# Editing an antibody against the exodeoxyribonuclease 7 small subunit

A helical surface covered in charges is awkward to bind: its side chains are already well solvated, so an antibody must compensate for each one it buries while reaching the hydrophobic residues between them. That was the problem posed by this site on the exodeoxyribonuclease 7 small subunit from a Syntrophomonadaceae bacterium.

Target sequence: MSFEKDYNRLQEIVKKLEEGDLPLQTSLELFEEGIGLFRRCQEELSKAEGKISQLIKSVDQGWEPVPLDLTGGRERD

Starting antibody Fv: VH: EVQLQQSGAELVKPGASVKLSCTASGFDFDYYLFHWVKQRPEQGLEWIGRIFPIVGVERYDPKFQGKATITADTSSNSAYLQVSSLTSEDTAVYYCARYDLLDGAMDYWGQGTSVTVSS VL: DIQMTQTTSSLSASLGDRVTISCRASQDISNYLNWYQQKPDGTVKLLIYYTSKLYSGVPSRFSGSGSGTDYSLTISNLEQEDVATYFCQQVYDSPFTFGGGTKLEIK

Modelled complex:
Amino acid sequence: MSFEKDYNRLQEIVKKLEEGDLPLQTSLELFEEGIGLFRRCQEELSKAEGKISQLIKSVDQGWEPVPLDLTGGRERD
Amino acid sequence: EVQLQQSGAELVKPGASVKLSCTASGFDFDYYLFHWVKQRPEQGLEWIGRIFPIVGVERYDPKFQGKATITADTSSNSAYLQVSSLTSEDTAVYYCARYDLLDGAMDYWGQGTSVTVSS
Amino acid sequence: DIQMTQTTSSLSASLGDRVTISCRASQDISNYLNWYQQKPDGTVKLLIYYTSKLYSGVPSRFSGSGSGTDYSLTISNLEQEDVATYFCQQVYDSPFTFGGGTKLEIK
């Protein structure tokens, strides 16, 4: 759901694993949680990339000059 | 704020199955495992097993393998325990509890569900 | 399976007393030991985790100690609300077994 919460959770998991004094079972479960969160973060980033691409296209179309038309409506001269 | 609401008491016949529910609110369901614990009358606590919903993995005490089935539904923030082929030995209070891998503790427990198996 | 033993099943003490409840593991559990309180109405709460870490909201008169196979819960200045059954649990290796419980009563 929230990318920031998933990312913060993932950072805590990595830190816990780096401490190194965990039972094997706990290490495997933390690793499994981390993989699940990483996958979810990647999905959120992919959605964000898609939205950014749409916004860039909208900005490009909004910033794209309208052809100057001396008979039309734009004084641009 | 944190709540684990368990389903109501069950009176069931031998040989039947029962499915108990545990619904979470007030916290992020995805960051916790959910454990199930059995307590027979005048007896201690027995760990049945647990599920990790975000990973989709469950583990059981071997003595409950085949007897208990633990599932979860992340869309409803709920965990479930099914107990099959009921006998008088299954008469107990069943607790669910959330568990944070980072702390390694069952830090909130549901109120318990009483199951009575009567002949 | 790791067996958890609480040799004292029942304990009687007076208000204001200091009591200690023992828990022994069948093998080294590296401090992965939790303590729970079960009130007479069935309500269960976490008190202590990882041997000695006090859970949020738990009164400081509860403390835990130990290492290896031997662990204990200490209640200082016993109050009426401490009437309960106390369980230890190891979370070192699955299945995550509980001790048999120690029922605390006030004389």

Nothing was measured: the structures were predicted, and every effect on binding reflects a model's assessment of the interface. Antibody residues are labelled HC (heavy chain) or LC (light chain), and unlabelled residues belong to the target. Numbering is sequential along each chain. Each variant was built on, and compared with, the best design so far, called the working design.

## Asparagine in place of HC Tyr31

This CDR-H1 tyrosine lay against Lys5, Arg9 and Leu37, and hydrogen-bonded to Asp6 and, through its backbone, Arg9. The edit was computed to be strongly unfavorable, and the complex could no longer be placed reliably. Asparagine was probably too small to replace a ring spanning two helices.

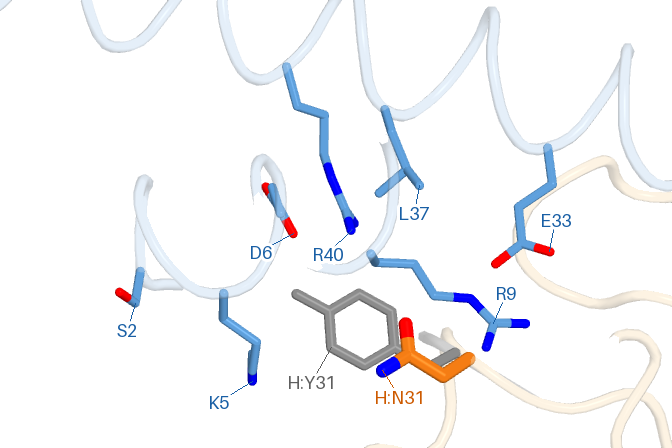
Asparagine (new, orange) in place of HC Tyr31 (old, gray), with target Lys5, Asp6, Arg9 and Leu37 in blue. The close-ups each come from a single predicted structure, whose polar contacts are dashed; the discussion ignores those that don't recur across predictions.

## Valine in place of HC Leu101

The leucine, in CDR-H3, touched Glu29 and Leu30. Shortening it was computed to be neutral, so it stayed. Valine reached the same residues, while HC Leu33 picked up Glu29 and HC Phe52 picked up Glu32. A smaller hydrophobic group apparently sufficed.

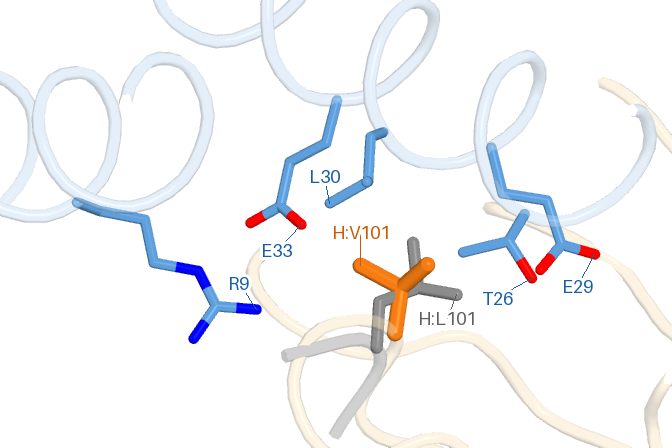
Valine in place of HC Leu101, near Glu29 and Leu30.

## Aspartates in place of HC Tyr31 and HC Leu101, histidine in place of HC Leu102

Alongside the two positions just described, HC Leu102 covered Arg9, Glu12, Ile13 and Lys16, with a backbone hydrogen bond to Lys16. This variant was computed to be very unfavorable and had no dependable binding mode. Lost hydrophobic surface and a new acid near Glu29 were plausible, inseparable causes.

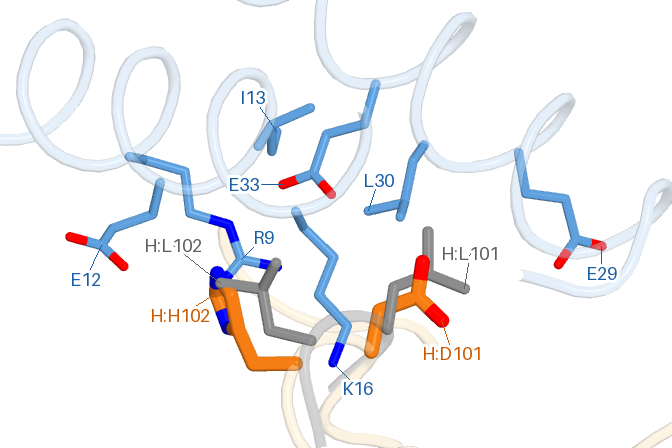
HC Asp101 and HC His102 overlaid on the earlier pose, near Ile13, Lys16, Glu29 and Leu30.

## Isoleucine in place of HC Gly104

This CDR-H3 glycine had no steady target contact. Adding a side chain was computed to be favorable, and the variant became the working design. Isoleucine rested on Thr26, probably filling unused space, and HC Asp30 also gained contact with Met1.

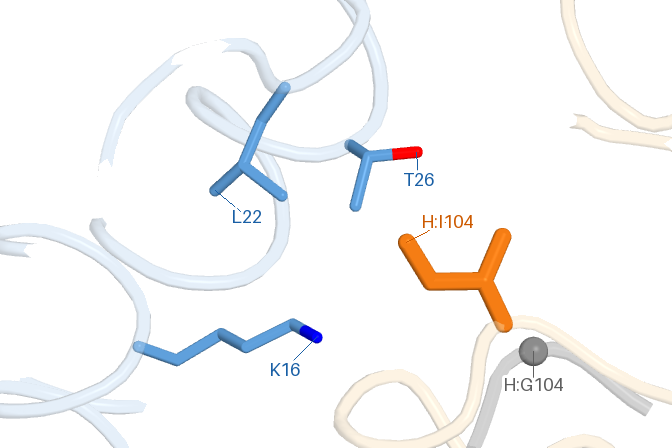
Isoleucine in place of HC Gly104, with Lys16, Leu22 and Thr26.

## Tryptophan in place of HC Asp30, phenylalanine in place of HC Tyr32, isoleucine in place of HC Phe52

HC Asp30 touched Met1 and formed a salt bridge with Arg40. HC Tyr32 made no lasting contact, and HC Phe52, in CDR-H2, met Glu29 and Glu33. Together the edits were computed to be favorable, and all were carried forward.

Tryptophan lay against Arg40, HC Phe32 stayed off the target, and HC Ile52 touched Glu29 and Glu32. HC Leu33 and HC Arg50 settled against Glu29, and HC Ile54 against Glu33. An indole suits arginine's flat cation, and the smaller isoleucine may have let its neighbors approach, but neither was tested alone.

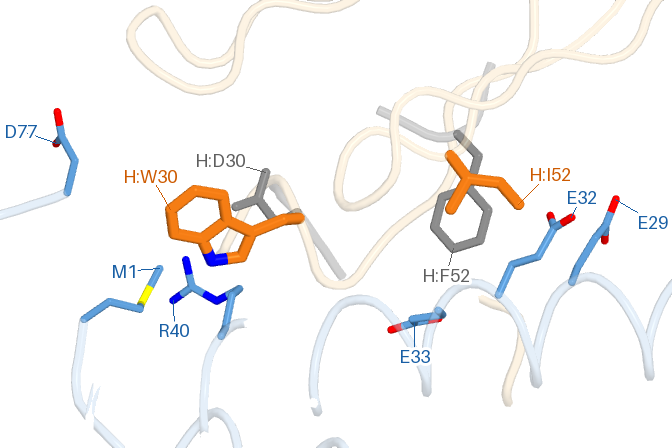
Tryptophan in place of HC Asp30 and isoleucine in place of HC Phe52, with Glu29, Glu32, Glu33 and Arg40.

## Asparagine in place of HC Asp100, lysine in place of HC Leu101, leucine in place of LC Tyr92

HC Asp100 paired with Arg9, HC Leu101 now touched Glu33 as well as Glu29 and Leu30, and LC Tyr92 leaned on Pro23. The combination was computed to be highly unfavorable, leaving the pose uncertain. Removing the salt bridge or burying lysine beside Leu30 might have been responsible.

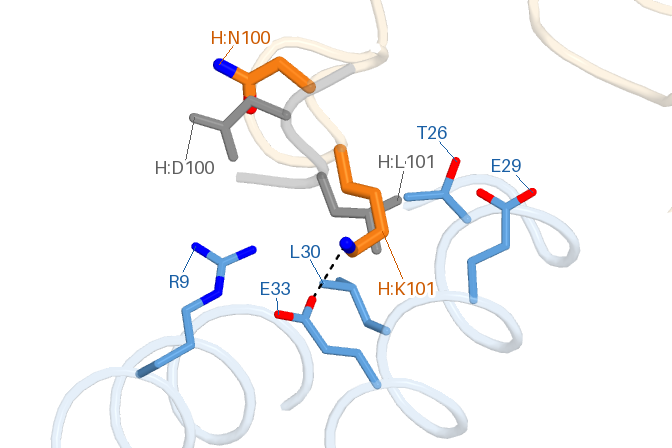
HC Asn100 and HC Lys101, with Arg9, Glu29, Leu30 and Glu33.

## Glutamine in place of HC Leu102, asparagine in place of HC Ile104, histidine in place of LC Asp93

HC Leu102 sat on Arg9, Glu12 and Lys16, HC Ile104 on Thr26, and LC Asp93 grazed Gln25. These edits were computed to be sharply unfavorable, with no trustworthy arrangement of the chains. The amides may have been too polar for this patch, though the histidine could also have contributed.

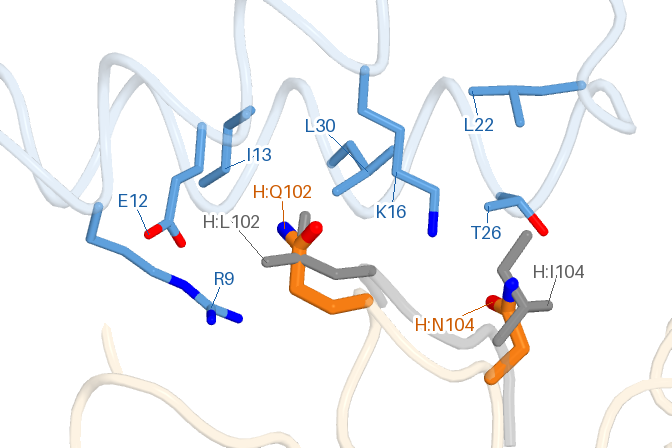
HC Gln102 and HC Asn104, with Arg9, Glu12, Lys16 and Thr26.

## Leucine in place of HC Arg59

The arginine hydrogen-bonded to Gln25. Its replacement made no appreciable computed difference and was not kept. Leucine still touched Gln25, although LC Ser94 no longer did. The hydrogen bond seemed dispensable.

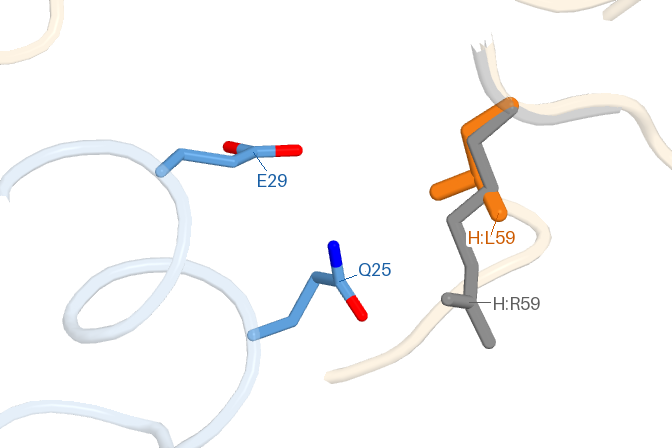
Leucine in place of HC Arg59, with Gln25 and Glu29.

## Asparagine in place of LC Tyr32

This CDR-L1 tyrosine touched Pro23 and hydrogen-bonded to the backbone of Asp21, both in the loop between the helices. The edit was computed to be roughly neutral, and tyrosine remained. Asparagine kept Pro23 without the hydrogen bond, suggesting that the bond was not essential.

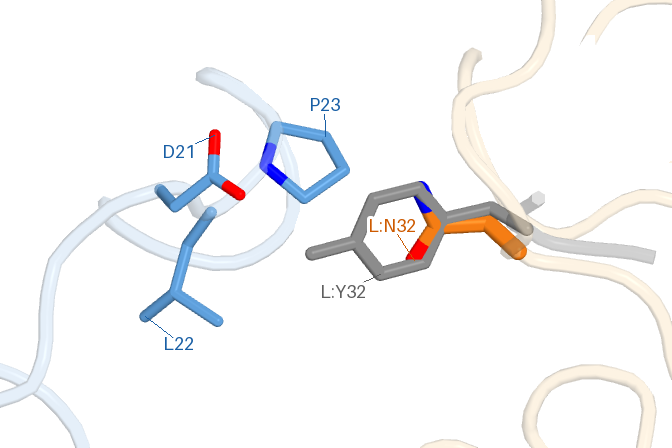
Asparagine in place of LC Tyr32, beside Asp21, Leu22 and Pro23.

## Phenylalanine in place of HC Leu33, methionine in place of HC Arg50, arginine in place of LC Tyr32

Both HC residues contacted Glu29, the arginine through a salt bridge, while LC Tyr32 held Asp21 and Pro23. The set was computed to be strongly unfavorable and yielded no credible complex. Crowding Glu29 while removing its countercharge was one possible cause.

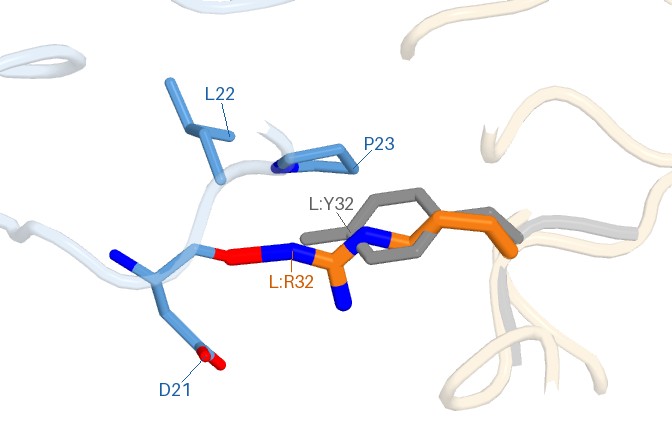
Arginine in place of LC Tyr32, beside Asp21, Leu22 and Pro23.

## Arginine in place of HC Ile52

The isoleucine lay against Glu29 and Glu32. Arginine here was computed to be very unfavorable. It kept those contacts, formed a salt bridge with Glu32 and hydrogen-bonded to the Glu29 backbone, and HC Leu102 gained Ile13. However, HC Leu33 and HC Arg50 lost their packing against Glu29, and HC Ile54 lost Glu33. The new ion pair probably could not repay that disruption.

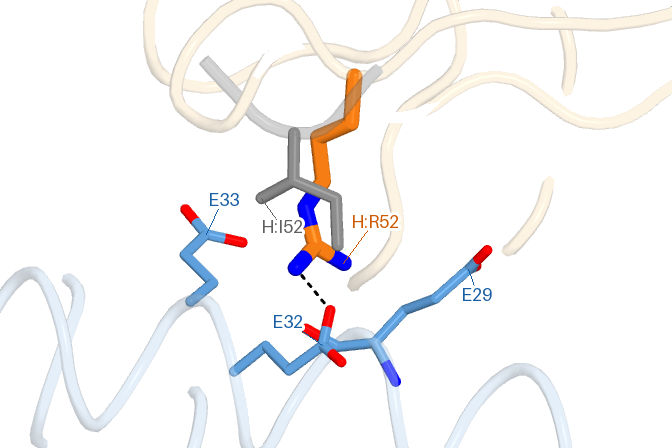
Arginine in place of HC Ile52, with Glu29, Glu32 and Glu33.

## Glutamine in place of LC Tyr32

The tyrosine still engaged Asp21 and Pro23. Glutamine was computed to be unfavorable. Like asparagine, it kept Pro23 and lost the hydrogen bond, while HC Leu102 gained Ile13. The contacts did not explain why the two amides fared differently.

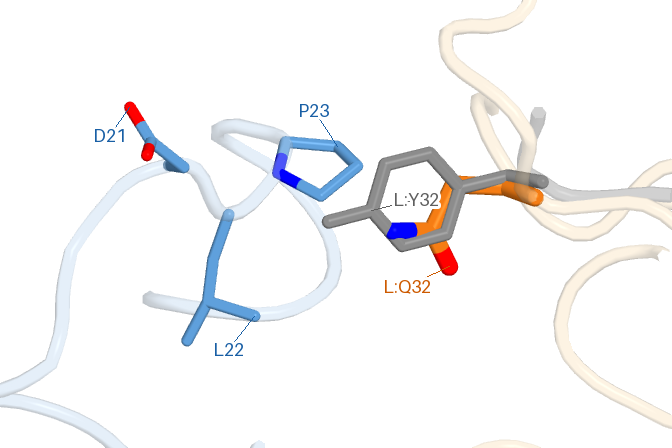
Glutamine in place of LC Tyr32, beside Asp21, Leu22 and Pro23.

## Glutamate in place of HC Asp28, arginine in place of LC Lys53, tyrosine in place of LC Phe96

HC Asp28 paired with Lys5, LC Lys53 had no stable contact, and LC Phe96, in CDR-L3, only brushed Gln25 and Glu29. This variant was computed to be favorable and became the working design.

Glutamate preserved the salt bridge, LC Arg53 sat near the like-charged Lys16, and HC Leu102 reached Ile13. Tyrosine rested against Gln25 and hydrogen-bonded to Glu29. Its added hydroxyl offered the simplest explanation, although no variant isolated it.

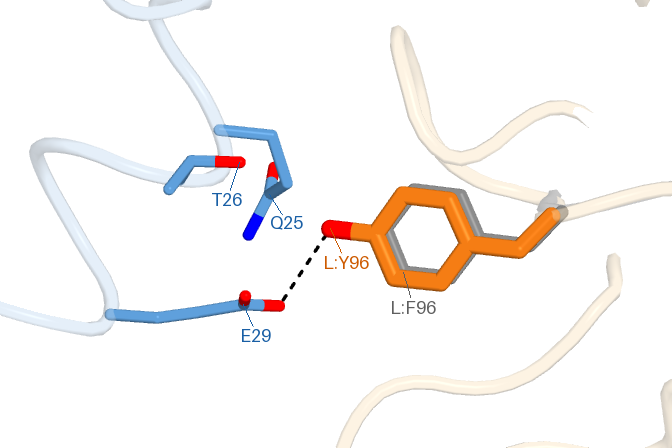
Tyrosine in place of LC Phe96, with Gln25, Thr26 and Glu29.

## Isoleucine in place of HC Tyr99

This CDR-H3 tyrosine only skimmed Glu29. The edit was computed to be unfavorable. Isoleucine made no steady contact, and HC Leu101 lost Glu33, HC Leu102 lost Ile13 and HC Ile104 lost Lys16. The ring had probably been supporting the loop's shape.

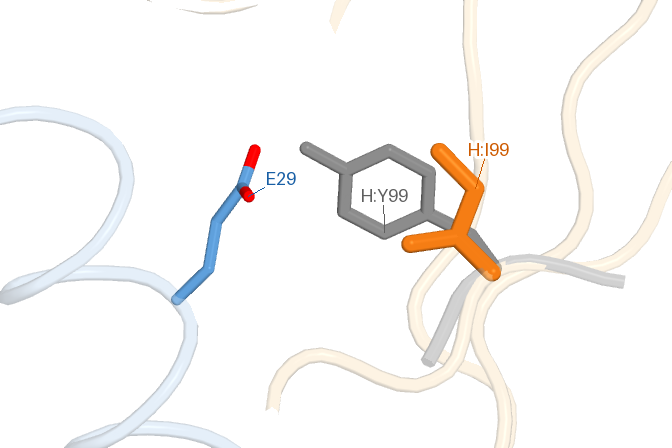
Isoleucine in place of HC Tyr99, near Glu29.

## Arginine in place of HC Tyr31, phenylalanine in place of HC Leu101, leucine in place of LC Tyr32

The old residues engaged, respectively, Lys5, Asp6, Arg9 and Leu37; Glu29, Leu30 and Glu33; and Asp21 and Pro23. Replacing them was computed to be severely unfavorable, and no reliable pose emerged. Arginine may have been repelled by Lys5 and Arg9, but the other edits could have shared the blame.

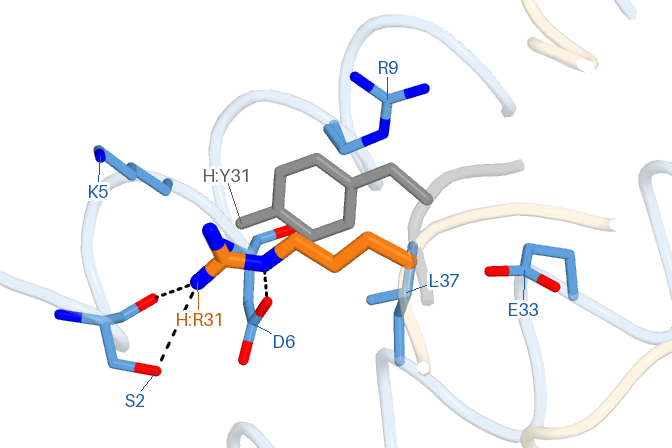
Arginine in place of HC Tyr31, with Lys5, Asp6, Arg9 and Leu37.

## Glycine in place of HC Asp100, arginine in place of HC Leu101, lysine in place of HC Leu102

The aspartate paired with Arg9, and the leucines covered Ile13, Leu30 and their charged neighbors. This variant was computed to be strongly unfavorable, with the docking unresolved. A positive loop tip probably suited neither those hydrophobic residues nor Arg9 and Lys16.

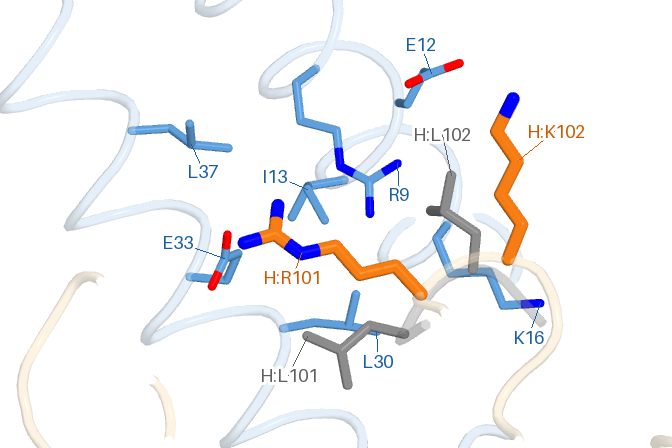
HC Arg101 and HC Lys102 overlaid on the earlier pose, with Arg9, Ile13, Lys16 and Leu30.

## Phenylalanine in place of HC Tyr31, glycine in place of HC Arg50, valine in place of HC Leu101

HC Tyr31 hydrogen-bonded to Lys5, Asp6 and Arg9, HC Arg50 paired with Glu29, and HC Leu101 touched Glu29, Leu30 and Glu33. The edits were computed to be unfavorable.

Phenylalanine kept the ring's packing and the Arg9 bond but lost the other hydrogen bonds. Glycine made no steady contact, valine lost Glu33, and HC Ile104 lost Lys16, although HC Arg59 gained a salt bridge with Glu32. Since valine had been neutral earlier, the missing hydroxyl and Glu29 salt bridge were the likelier causes.

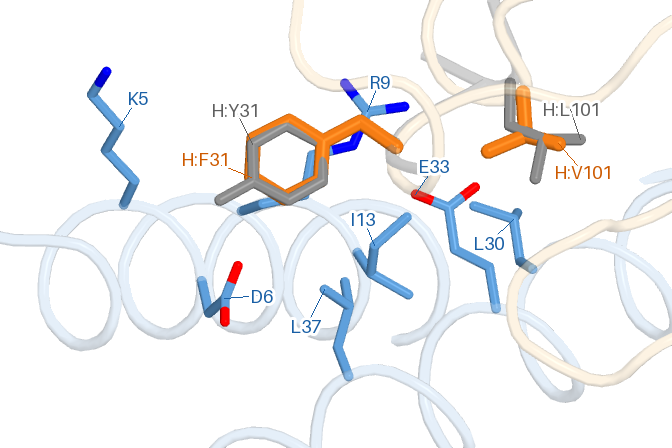
HC Phe31 and HC Val101, with Lys5, Asp6, Arg9, Leu30 and Glu33.

## The final design and what the target wants

The best design carried HC Glu28, HC Trp30, HC Phe32, HC Ile52, HC Ile104, LC Arg53 and LC Tyr96. It was computed to be far more favorable than the start, with a confidently predicted interface.

Final sequences: VH: EVQLQQSGAELVKPGASVKLSCTASGFEFWYFLFHWVKQRPEQGLEWIGRIIPIVGVERYDPKFQGKATITADTSSNSAYLQVSSLTSEDTAVYYCARYDLLDIAMDYWGQGTSVTVSS VL: DIQMTQTTSSLSASLGDRVTISCRASQDISNYLNWYQQKPDGTVKLLIYYTSRLYSGVPSRFSGSGSGTDYSLTISNLEQEDVATYFCQQVYDSPYTFGGGTKLEIK

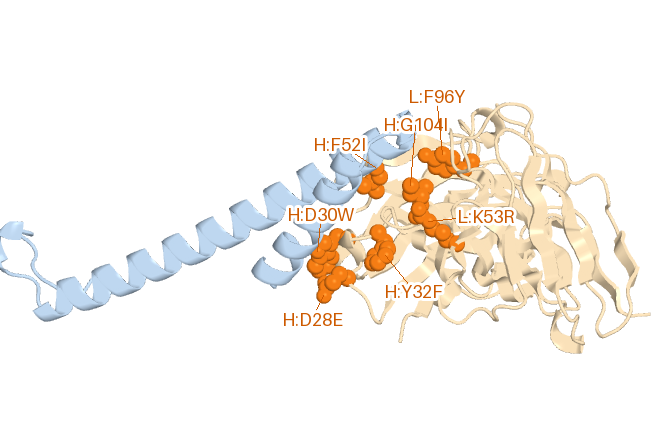
The final complex, with the target pale blue, the antibody pale orange and the edited side chains as orange spheres.

The predictions favored tyrosine at HC 31, spanning Lys5, Asp6, Arg9 and Leu37, and aliphatic side chains at HC 101, 102 and 104, covering Leu30, Ile13 and Thr26. HC Tyr99 appeared to support that loop. The best design also paired acids at HC 28 and 100 with Lys5 and Arg9, and served Glu29 with HC Arg50 and LC Tyr96. HC Trp30 against Arg40 and a compact hydrophobe at HC 52 fitted too, though much of this evidence came from combined edits. HC 59 tolerated leucine, and LC 32 tolerated asparagine but not glutamine.

The predictions argued against losing the ring at HC 31, making the CDR-H3 hydrophobes polar or charged, and putting arginine at HC 52. Despite its many charges, this surface was modelled to prefer close packing and a few well-placed polar partners.